# Charge and Packing on the Face of a DUF4276 Family Protein

The target was a DUF4276 family protein from *Gordonia soli*, and the sequence used may be only one domain of it. The site posed a problem of mixed chemistry. Acidic residues (Glu16, Asp139, Glu143, Asp157, Glu161) lay close to basic ones (Arg12, Arg20, Arg146, Arg165), with small nonpolar patches at Ile29, Pro153 and Leu154 between them. A binder therefore had to place positive charge near the acids without crowding the arginines, while still covering the nonpolar surface.

Target sequence: MTRVIVEGPSDRGMAEAVLREAGQKVGSITVRGGKTKIDPLLSSYNRAARHSPLIVFRDTDTKCPLELRKYLTHDVEDMAPGFMLRLVHPMTEGWLLSDKYGFARYFHVSPGKIPTDTGSLVDAKSTLLALCMKSTSRDIRAEVVRKDGKTGPLYTDHLNEFASRYWDVAAASEQNDSLRRAVERIRVISAS

Starting binder, a 93-residue minibinder: SASEADLSPALRRQMRAGDGPGEYPRLLQAYLRAMQEQWRRRSSARGAERREADRLYALLRRIYRRTKRKLDRLMARDPAFAREAEAEARRLQ

The predicted pose of the binder on its target:
Amino acid sequence: MTRVIVEGPSDRGMAEAVLREAGQKVGSITVRGGKTKIDPLLSSYNRAARHSPLIVFRDTDTKCPLELRKYLTHDVEDMAPGFMLRLVHPMTEGWLLSDKYGFARYFHVSPGKIPTDTGSLVDAKSTLLALCMKSTSRDIRAEVVRKDGKTGPLYTDHLNEFASRYWDVAAASEQNDSLRRAVERIRVISAS
Amino acid sequence: SASEADLSPALRRQMRAGDGPGEYPRLLQAYLRAMQEQWRRRSSARGAERREADRLYALLRRIYRRTKRKLDRLMARDPAFAREAEAEARRLQ
């Protein structure tokens, strides 16, 4: 029903959960491999959205969401009602951390160590990895993050499982403004 | 729940292969690939097919963990085994 574009494979579960919370059915999720692959295609996505709804999730990477939206859409003509660009501020990991009790429970970390203001995080991915390095679960420590601080062999799998099955989107929306806006705006897209 | 009999014939053959230091990293990679396949299958599946993908994913993750723990114990006991296993893991990246 609704086509979804995301940057990376670890964003699939977030997109499913957000659309489900907003009462929308996912038709497809396409992973584009980052902002440099998404940004040049926004006009094409707008044209495609004239035929069926299409939502793009794109991280702000801490840039100002208002200024970034203007920059990204300056040459997108005749914005289609079915086209939606959702700016993820600062990135998917920040949205996931915004349900601190659900995150803490799944990843076996202290909820008190999770930053309160996820919208201000400079690097939410590094924050998530640092939390998981100190997880009380051997499996989380071995699978989510490597000893050198890079993503572990099951990073994508854990983020998608948490997001799709355990992430409390409603609670997270109360703590992160771009997530709240995303759920509100997606909720009103017409299903055909 | 899913059982090992539900895994592909190729993966089952690889699970029965010898337990040398090169075989463990290759087997772990095969499990990760199989898990990714089940996640992709789940995203487009409904009903029984979706439930089967979830069961196979959970099984593969349990087997991955069991195999990884066994590899870690072998590497802790035998430095030459560990060097060869690590070299193969790097080659696979």

In the starting model, the binder's second and third helices made most of the contacts. Leu32, Met35 and Tyr64 covered the target's Leu154, Trp39 lay against Asn160 and Glu161, and Tyr57 met Asp157. Arg42, Arg61, Arg65 and Arg69 paired with target acids. The structures below were computed, and every rise, fall or absence of change in affinity is likewise a computed estimate, not a measurement. Each design was built from the best one so far, called the reference.

## 1. Tyrosine 64 to glutamate

This design changed tyrosine 64 to glutamate in the binder's third helix. Predicted affinity decreased greatly, and the starting binder remained the reference. Tyr64 had rested its ring against the target's Leu154. With glutamate, the model gave no reliable placement, so any new contacts are unknown. A likely reason is that a charged, non-aromatic side chain is a poor partner for leucine, and the target's acidic Glu143 is also nearby.

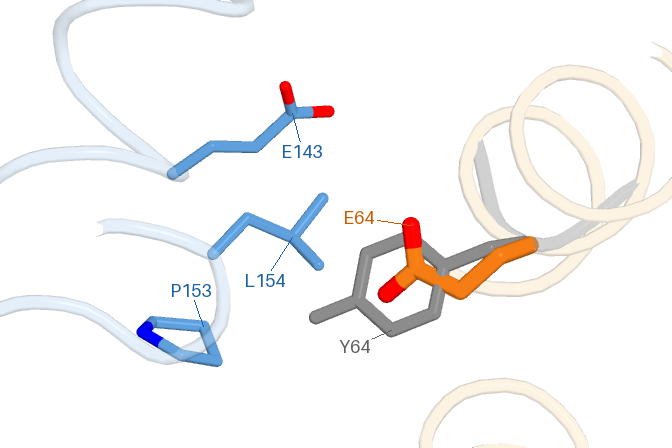
Tyrosine 64 to glutamate, with the old side chain in gray, the new one in orange and target residues Glu143, Pro153 and Leu154 in blue, the variant laid onto the earlier pose. These views use one predicted model apiece and draw its polar contacts as dashes; the discussion ignores those that don't recur across predictions.

## 2. Arginine 65 to histidine

The edit here was arginine 65 to histidine, also in the third helix. Predicted affinity decreased, so the reference did not change. Arg65 had lain against the target's Asp139 and Glu143 and formed salt bridges with both. The histidine variant could not be positioned with confidence. Histidine is shorter than arginine and largely uncharged at neutral pH, so it probably answered the two acids less well.

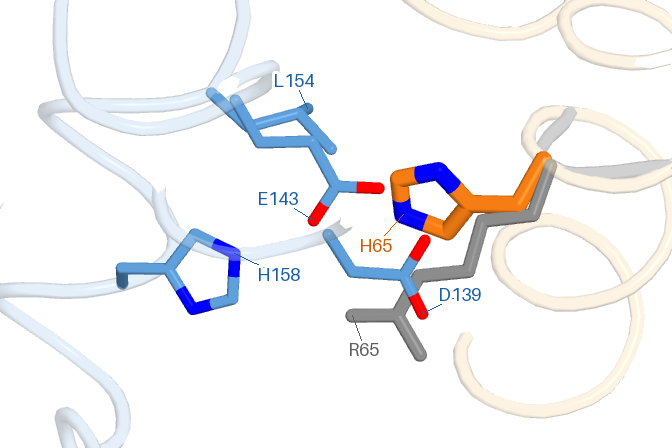
Arginine 65 to histidine beside target residues Asp139, Glu143, Leu154 and His158, the variant laid onto the earlier pose.

## 3. Arginine 65 to asparagine

At the same position, arginine 65 was changed to asparagine. Predicted affinity again decreased, and the starting binder was kept. The contacts at stake were the same, the paired salt bridges to the target's Asp139 and Glu143, and once more the model offered no trustworthy pose to replace them. Asparagine is polar but neutral and short, which suggests that polarity alone could not stand in for arginine's charge and reach.

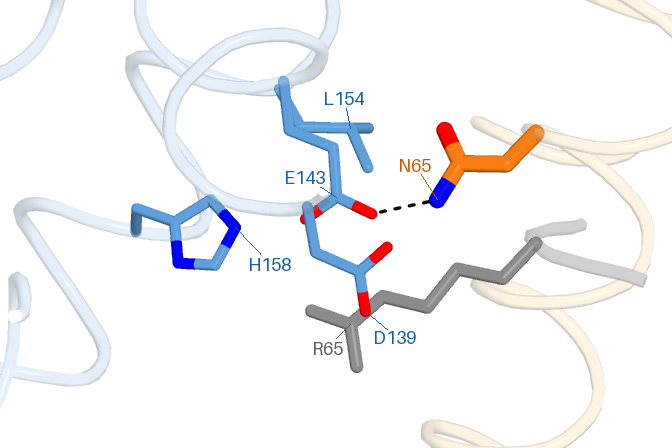
Arginine 65 to asparagine, with target residues Asp139, Glu143, Leu154 and His158.

## 4. Arginine 40 to alanine

This design replaced arginine 40 with alanine in the second helix. Predicted affinity increased greatly, and the design became the new reference, so Ala40 was carried forward. Arg40 had held no steady contact with the target, and Ala40 only grazed the target's Arg12. Elsewhere, the binder's Arg46 gained a hydrogen bond to the backbone of Val26, while Arg69 lost its salt bridge with Asp139 and its proximity to Arg138. One plausible reason for the gain is that removing a positive charge near Arg12 relieved repulsion.

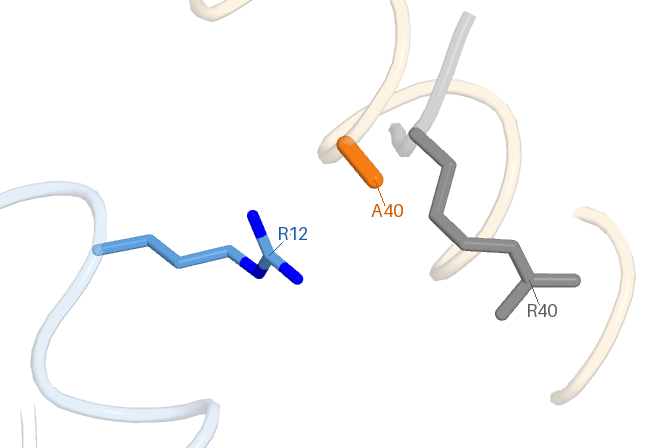
Arginine 40 to alanine, with target residue Arg12.

## 5. Serine 44 to glycine

Serine 44, near the end of the second helix, was changed to glycine. Predicted affinity decreased greatly, and the reference stood. Ser44 had made only light contact with the target's Val26 and Gly27, and glycine made none that was steady. The binder's Arg46 also lost its hydrogen bond to the backbone of Val26, although Tyr57 now lay against Asp157. The small direct contact hardly accounts for so large a drop; glycine's tendency to loosen helices may have contributed.

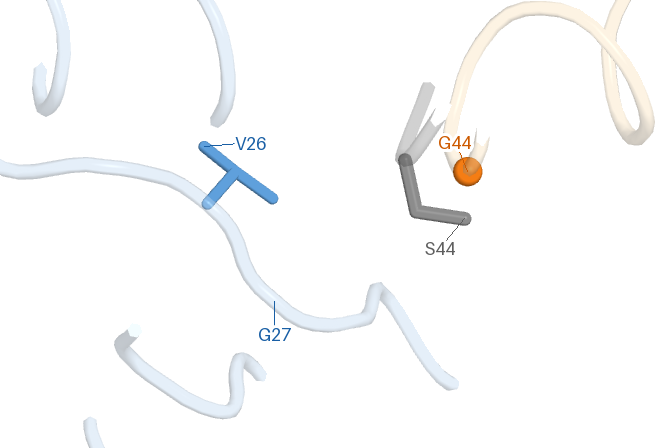
Serine 44 to glycine, with target residues Val26 and Gly27.

## 6. Tryptophan 39 to glutamine

The edit was tryptophan 39 to glutamine, in the second helix. It brought a large decrease in predicted affinity and was not kept. Trp39 had spread across the target's Arg12, Asn160, Glu161 and Ser164, whereas Gln39 made only slight contact with Asp157. Met35 lost its packing against Asp157, and Arg42 lost a hydrogen bond to Ser164. Tyr57 gained packing on Asp157 and Arg69 a salt bridge with Asp139, but these did not compensate. The likely cause was the loss of a broad aromatic surface that a smaller polar chain could not replace.

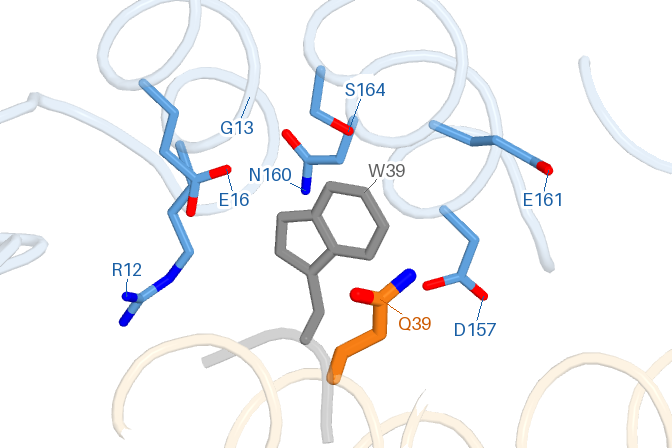
Tryptophan 39 to glutamine, with target residues Arg12, Gly13, Glu16, Asp157, Asn160, Glu161 and Ser164.

## 7. Serine 43 to alanine with glutamine 93 to glutamate

Two edits came together: serine 43 to alanine in the second helix, and glutamine 93 to glutamate at the chain's end. Predicted affinity decreased greatly, and the reference was retained. Ser43 had packed on the target's Ile29, a contact that Ala43 did not hold steadily. Glu93, by contrast, gained a salt bridge with Arg146, and Tyr57 gained a hydrogen bond to Asp157. Met35 lost its contact with Asp157, and Trp39 lost Glu161 and Ser164. The new salt bridge evidently did not offset the cost, but the pair cannot show which edit caused it.

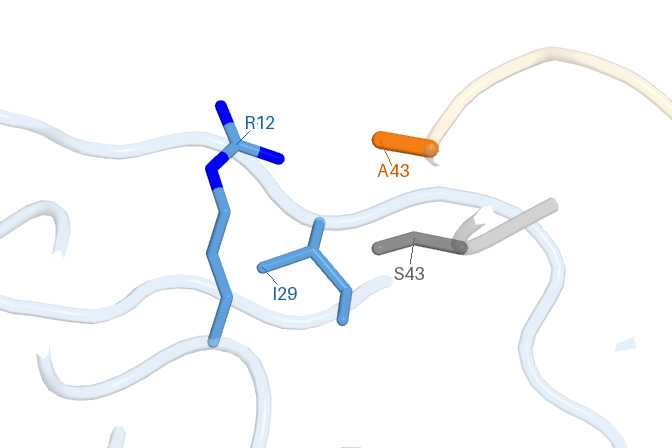
Serine 43 to alanine, with target residues Arg12 and Ile29.

## 8. Leucine 32 to phenylalanine with arginine 69 to proline

This design combined leucine 32 to phenylalanine in the second helix with arginine 69 to proline in the third. Predicted affinity decreased greatly, leaving the reference unchanged. Leu32 had covered the target's Pro153 and Leu154, while Arg69 had only brushed Arg138. Neither new side chain could be placed reliably. Proline commonly disrupts helices and phenylalanine is bulkier than leucine, so either edit may have done the harm.

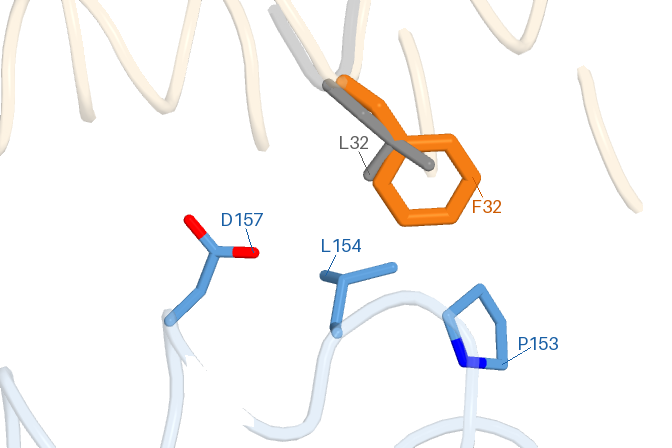
Leucine 32 to phenylalanine, with target residues Pro153, Leu154 and Asp157, the variant laid onto the earlier pose.

## 9. Arginine 42 to glutamate

Arginine 42, in the second helix, was changed to glutamate. Predicted affinity decreased greatly, and the edit was dropped. Arg42 had formed a salt bridge with the target's Glu16 and a hydrogen bond to Ser164, despite sitting near the like-charged Arg165. No dependable pose emerged for the variant. Reversing the charge probably turned attraction to Glu16 into repulsion, and any relief near Arg165 did not make up for it.

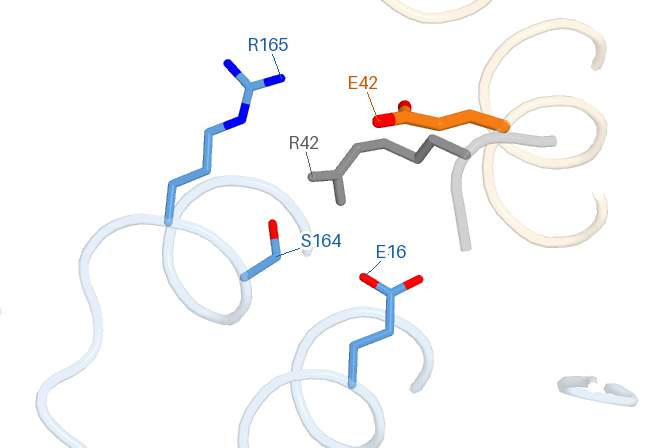
Arginine 42 to glutamate, with target residues Glu16, Ser164 and Arg165.

## 10. Methionine 35 to arginine

The edit was methionine 35 to arginine, in the second helix. Predicted affinity fell greatly, so the reference was unaltered. Met35 had packed on the target's Asp157 and, in the starting model, on Leu154. The arginine could not be located with confidence. Its charge might have been expected to suit Asp157, so the result hints that a nonpolar chain mattered more at this spot, close to Leu154.

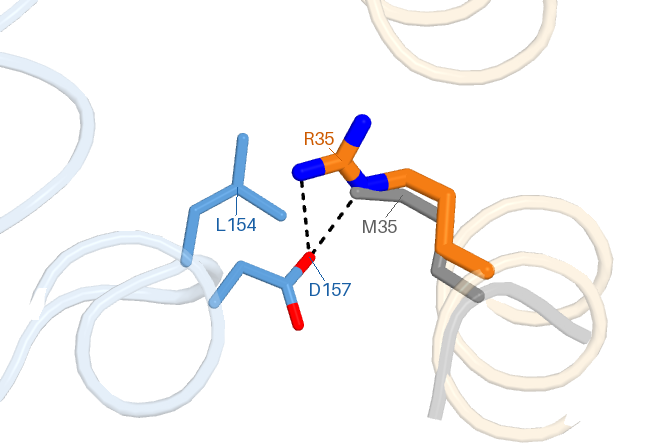
Methionine 35 to arginine, with target residues Leu154 and Asp157.

## 11. Serine 44 to histidine

Position 44 was edited again, this time from serine to histidine. Predicted affinity decreased, and the reference held. His44 kept a light touch on the target's Gly27 but not on Val26. Around it, Trp39 lost its packing on Arg12, Arg46 its hydrogen bond to the backbone of Val26, and Asp54 a salt bridge with Arg165. The larger ring may have been awkward to accommodate here, disturbing its neighbors.

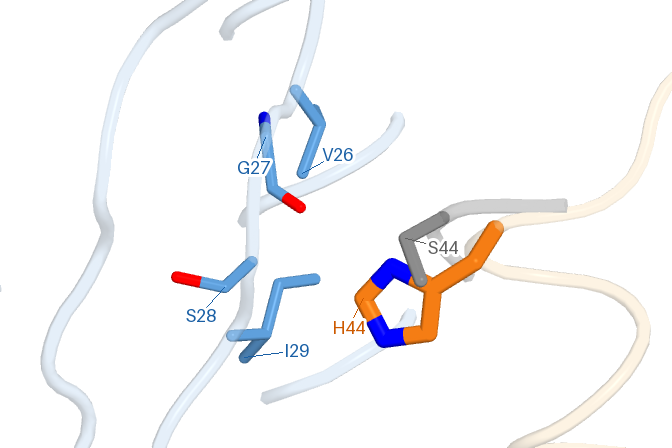
Serine 44 to histidine, with target residues Val26, Gly27, Ser28 and Ile29.

## 12. Tyrosine 57 to lysine

This design changed tyrosine 57 to lysine in the third helix. Predicted affinity increased greatly, and Lys57 joined Ala40 in the new reference. Tyr57 had formed a hydrogen bond to the backbone of the target's Asp157; Lys57 showed no steady contact of its own in this model. Nearby, however, Trp39 gained a hydrogen bond to Asp157, Ser43 one to Arg12, and Arg61 a salt bridge with Asp157. Met35 lost its packing on Asp157, and Trp39 lost Arg12 and Ser164. A positive charge near Asp157 and Glu161 may have helped even without a fixed contact.

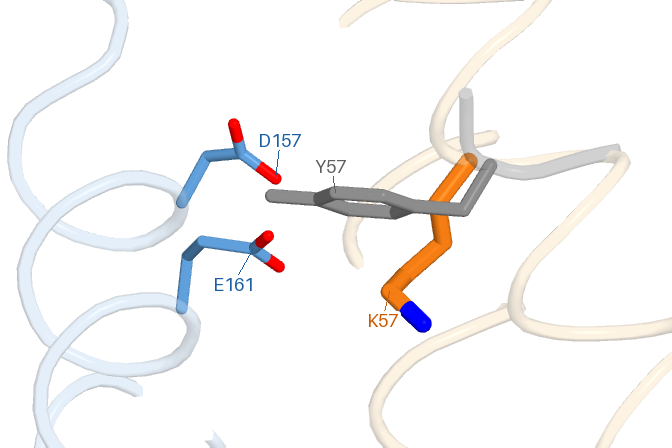
Tyrosine 57 to lysine, with target residues Asp157 and Glu161.

## 13. Alanine 40 to tyrosine with arginine 50 to serine

Alanine 40 became tyrosine in the second helix, and arginine 50 became serine at the third. Predicted affinity decreased greatly, so both edits were discarded. Tyr40 packed on the target's Arg12, more contact than Ala40 had made. Ser50, however, held nothing steadily, where Arg50 had formed a salt bridge with Glu16 while lying near the like-charged Arg20. Asp54 gained a salt bridge with Arg165, and Arg65 packed on Glu143. Loss of the charge pairing with Glu16 is one possible reason, but the edits were not tested apart.

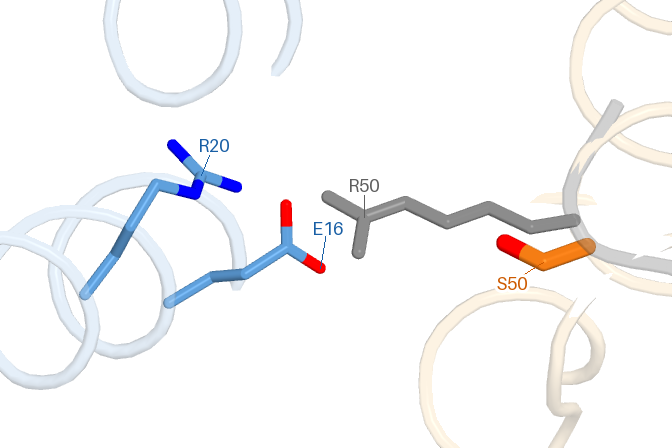
Arginine 50 to serine, with target residues Glu16 and Arg20.

## 14. Methionine 35 to isoleucine with tyrosine 64 to arginine

This design paired methionine 35 to isoleucine with tyrosine 64 to arginine. A large decrease in predicted affinity followed, and the reference stayed in place. Met35 had packed on the target's Leu154, and Tyr64 on Pro153 and Leu154. The model found no convincing position for the altered binder. Arginine lacks tyrosine's aromatic ring and adds charge beside a nonpolar patch, a probable handicap, though the share owed to isoleucine is unknown.

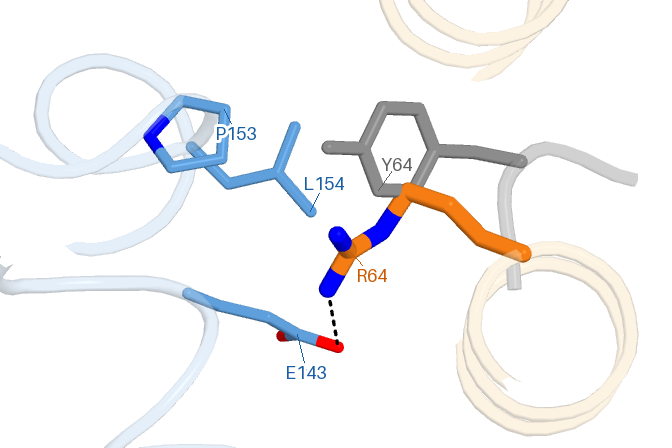
Tyrosine 64 to arginine, with target residues Glu143, Pro153 and Leu154.

## 15. Arginine 42 to lysine with arginine 65 to leucine

Two arginines were edited together: arginine 42 to lysine and arginine 65 to leucine. Predicted affinity decreased, and neither edit was kept. Lys42 retained only slight contact with the target's Glu16 and Ser164 in place of a salt bridge with Glu16. Leu65 packed on Glu143 and Leu154 but gave up the salt bridges with Asp139 and Glu143. Lys57 gained salt bridges with Asp157 and Glu161, and Met35 packed on Asp157, while Leu32 lost Leu154. Weaker charge pairing is the likely reason, without a clear division between the edits.

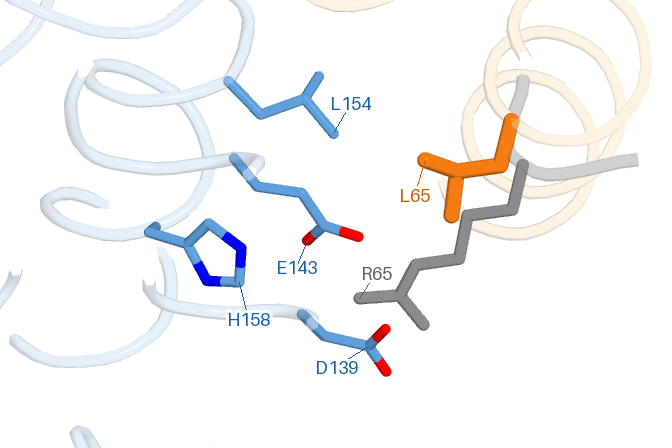
Arginine 65 to leucine, with target residues Asp139, Glu143, Leu154 and His158.

## 16. Arginine 33 to asparagine with isoleucine 63 to leucine

The edits were arginine 33 to asparagine in the second helix and isoleucine 63 to leucine in the third. Predicted affinity increased, and both were carried forward in a new reference. Neither position steadily touched the target before or after. Lys57 now packed on the target's Asp157 and formed a salt bridge with it, while Arg42 came near the like-charged Arg20. The contacts do not explain how such remote edits produced the gain, nor which one mattered.

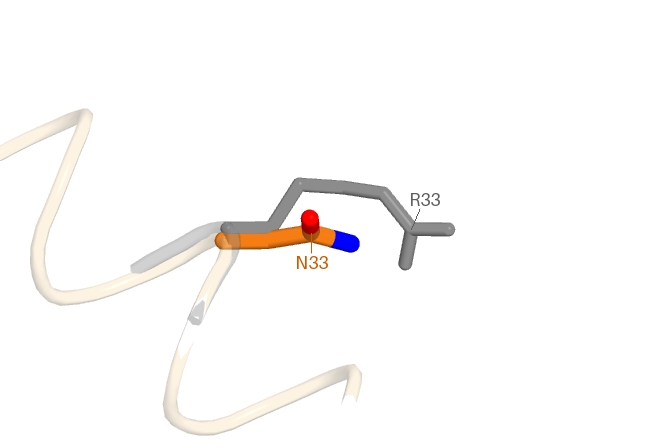
Arginine 33 to asparagine, where no target residue is close enough to be drawn.

## 17. Arginine 61 to asparagine

Arginine 61, in the third helix, was changed to asparagine. Predicted affinity decreased greatly, and the reference was not replaced. Arg61 had formed salt bridges with the target's Asp157 and Glu161. Asn61 instead formed a hydrogen bond to the backbone of Ala142, in a model where the binder sat differently on the target. Losing a positive charge that met two acids probably removed an important anchor.

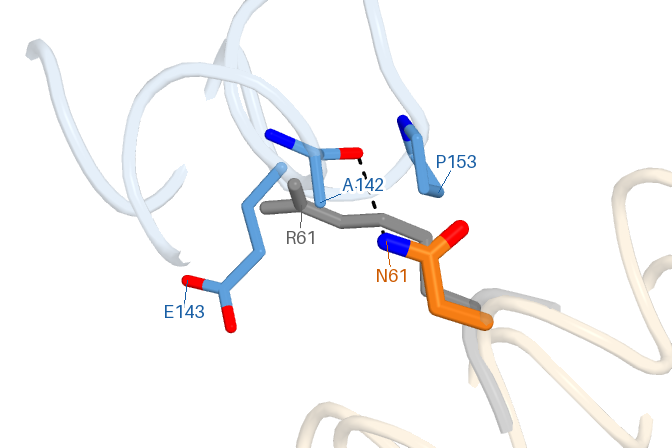
Arginine 61 to asparagine, with target residues Ala142, Glu143 and Pro153, the old binder laid onto the new pose.

## The best design and what the site favored

The best design was the reference set by the asparagine 33 and leucine 63 pair, which also carried alanine 40 and lysine 57. Its predicted affinity was greatly increased over the starting binder, and its interface was modelled with confidence.

Final sequence: SASEADLSPALRRQMRAGDGPGEYPRLLQAYLNAMQEQWARRSSARGAERREADRLKALLRRLYRRTKRKLDRLMARDPAFAREAEAEARRLQ

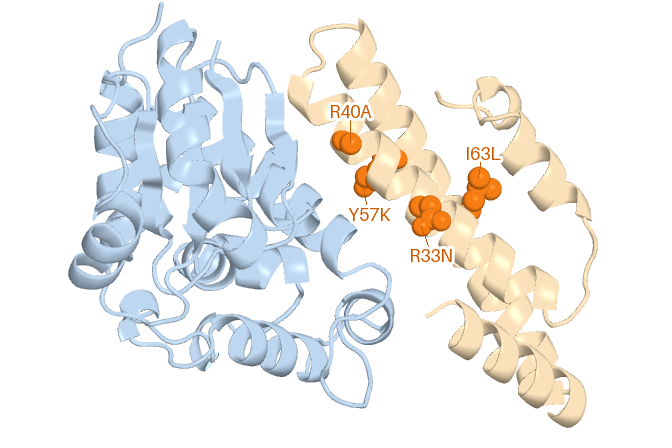
The whole final complex, with the target in pale blue, the binder in pale orange and the side chains that differ from the start as orange spheres.

The predictions favored positive charge where the target is acidic. Arginine at 61 faced Asp157 and Glu161, and asparagine there was much worse. Arginine at 65 faced Asp139 and Glu143; histidine and asparagine were each worse, as was leucine when paired with the edit at 42. Arginine at 42 met Glu16, where glutamate was strongly disfavored and lysine remained unresolved. Lysine at 57 outdid tyrosine beside Asp157.

They also favored nonpolar and aromatic cover. Tryptophan at 39 was clearly preferred to glutamine, methionine at 35 to arginine, and tyrosine at 64 to glutamate. Leucine at 32 covered Pro153 and Leu154, but its replacement was tested only alongside a proline. Serine at 44 did better than either glycine or histidine; serine at 43 touched Arg12 and Ile29, though its own value was not isolated.

For a new binder, the predictions advise against acidic side chains facing Glu16 or the Leu154 patch, and against an arginine at position 40, near Arg12. They also caution that added contacts are not enough: designs that gained a salt bridge or new packing still lost predicted affinity when other parts of the interface were disturbed.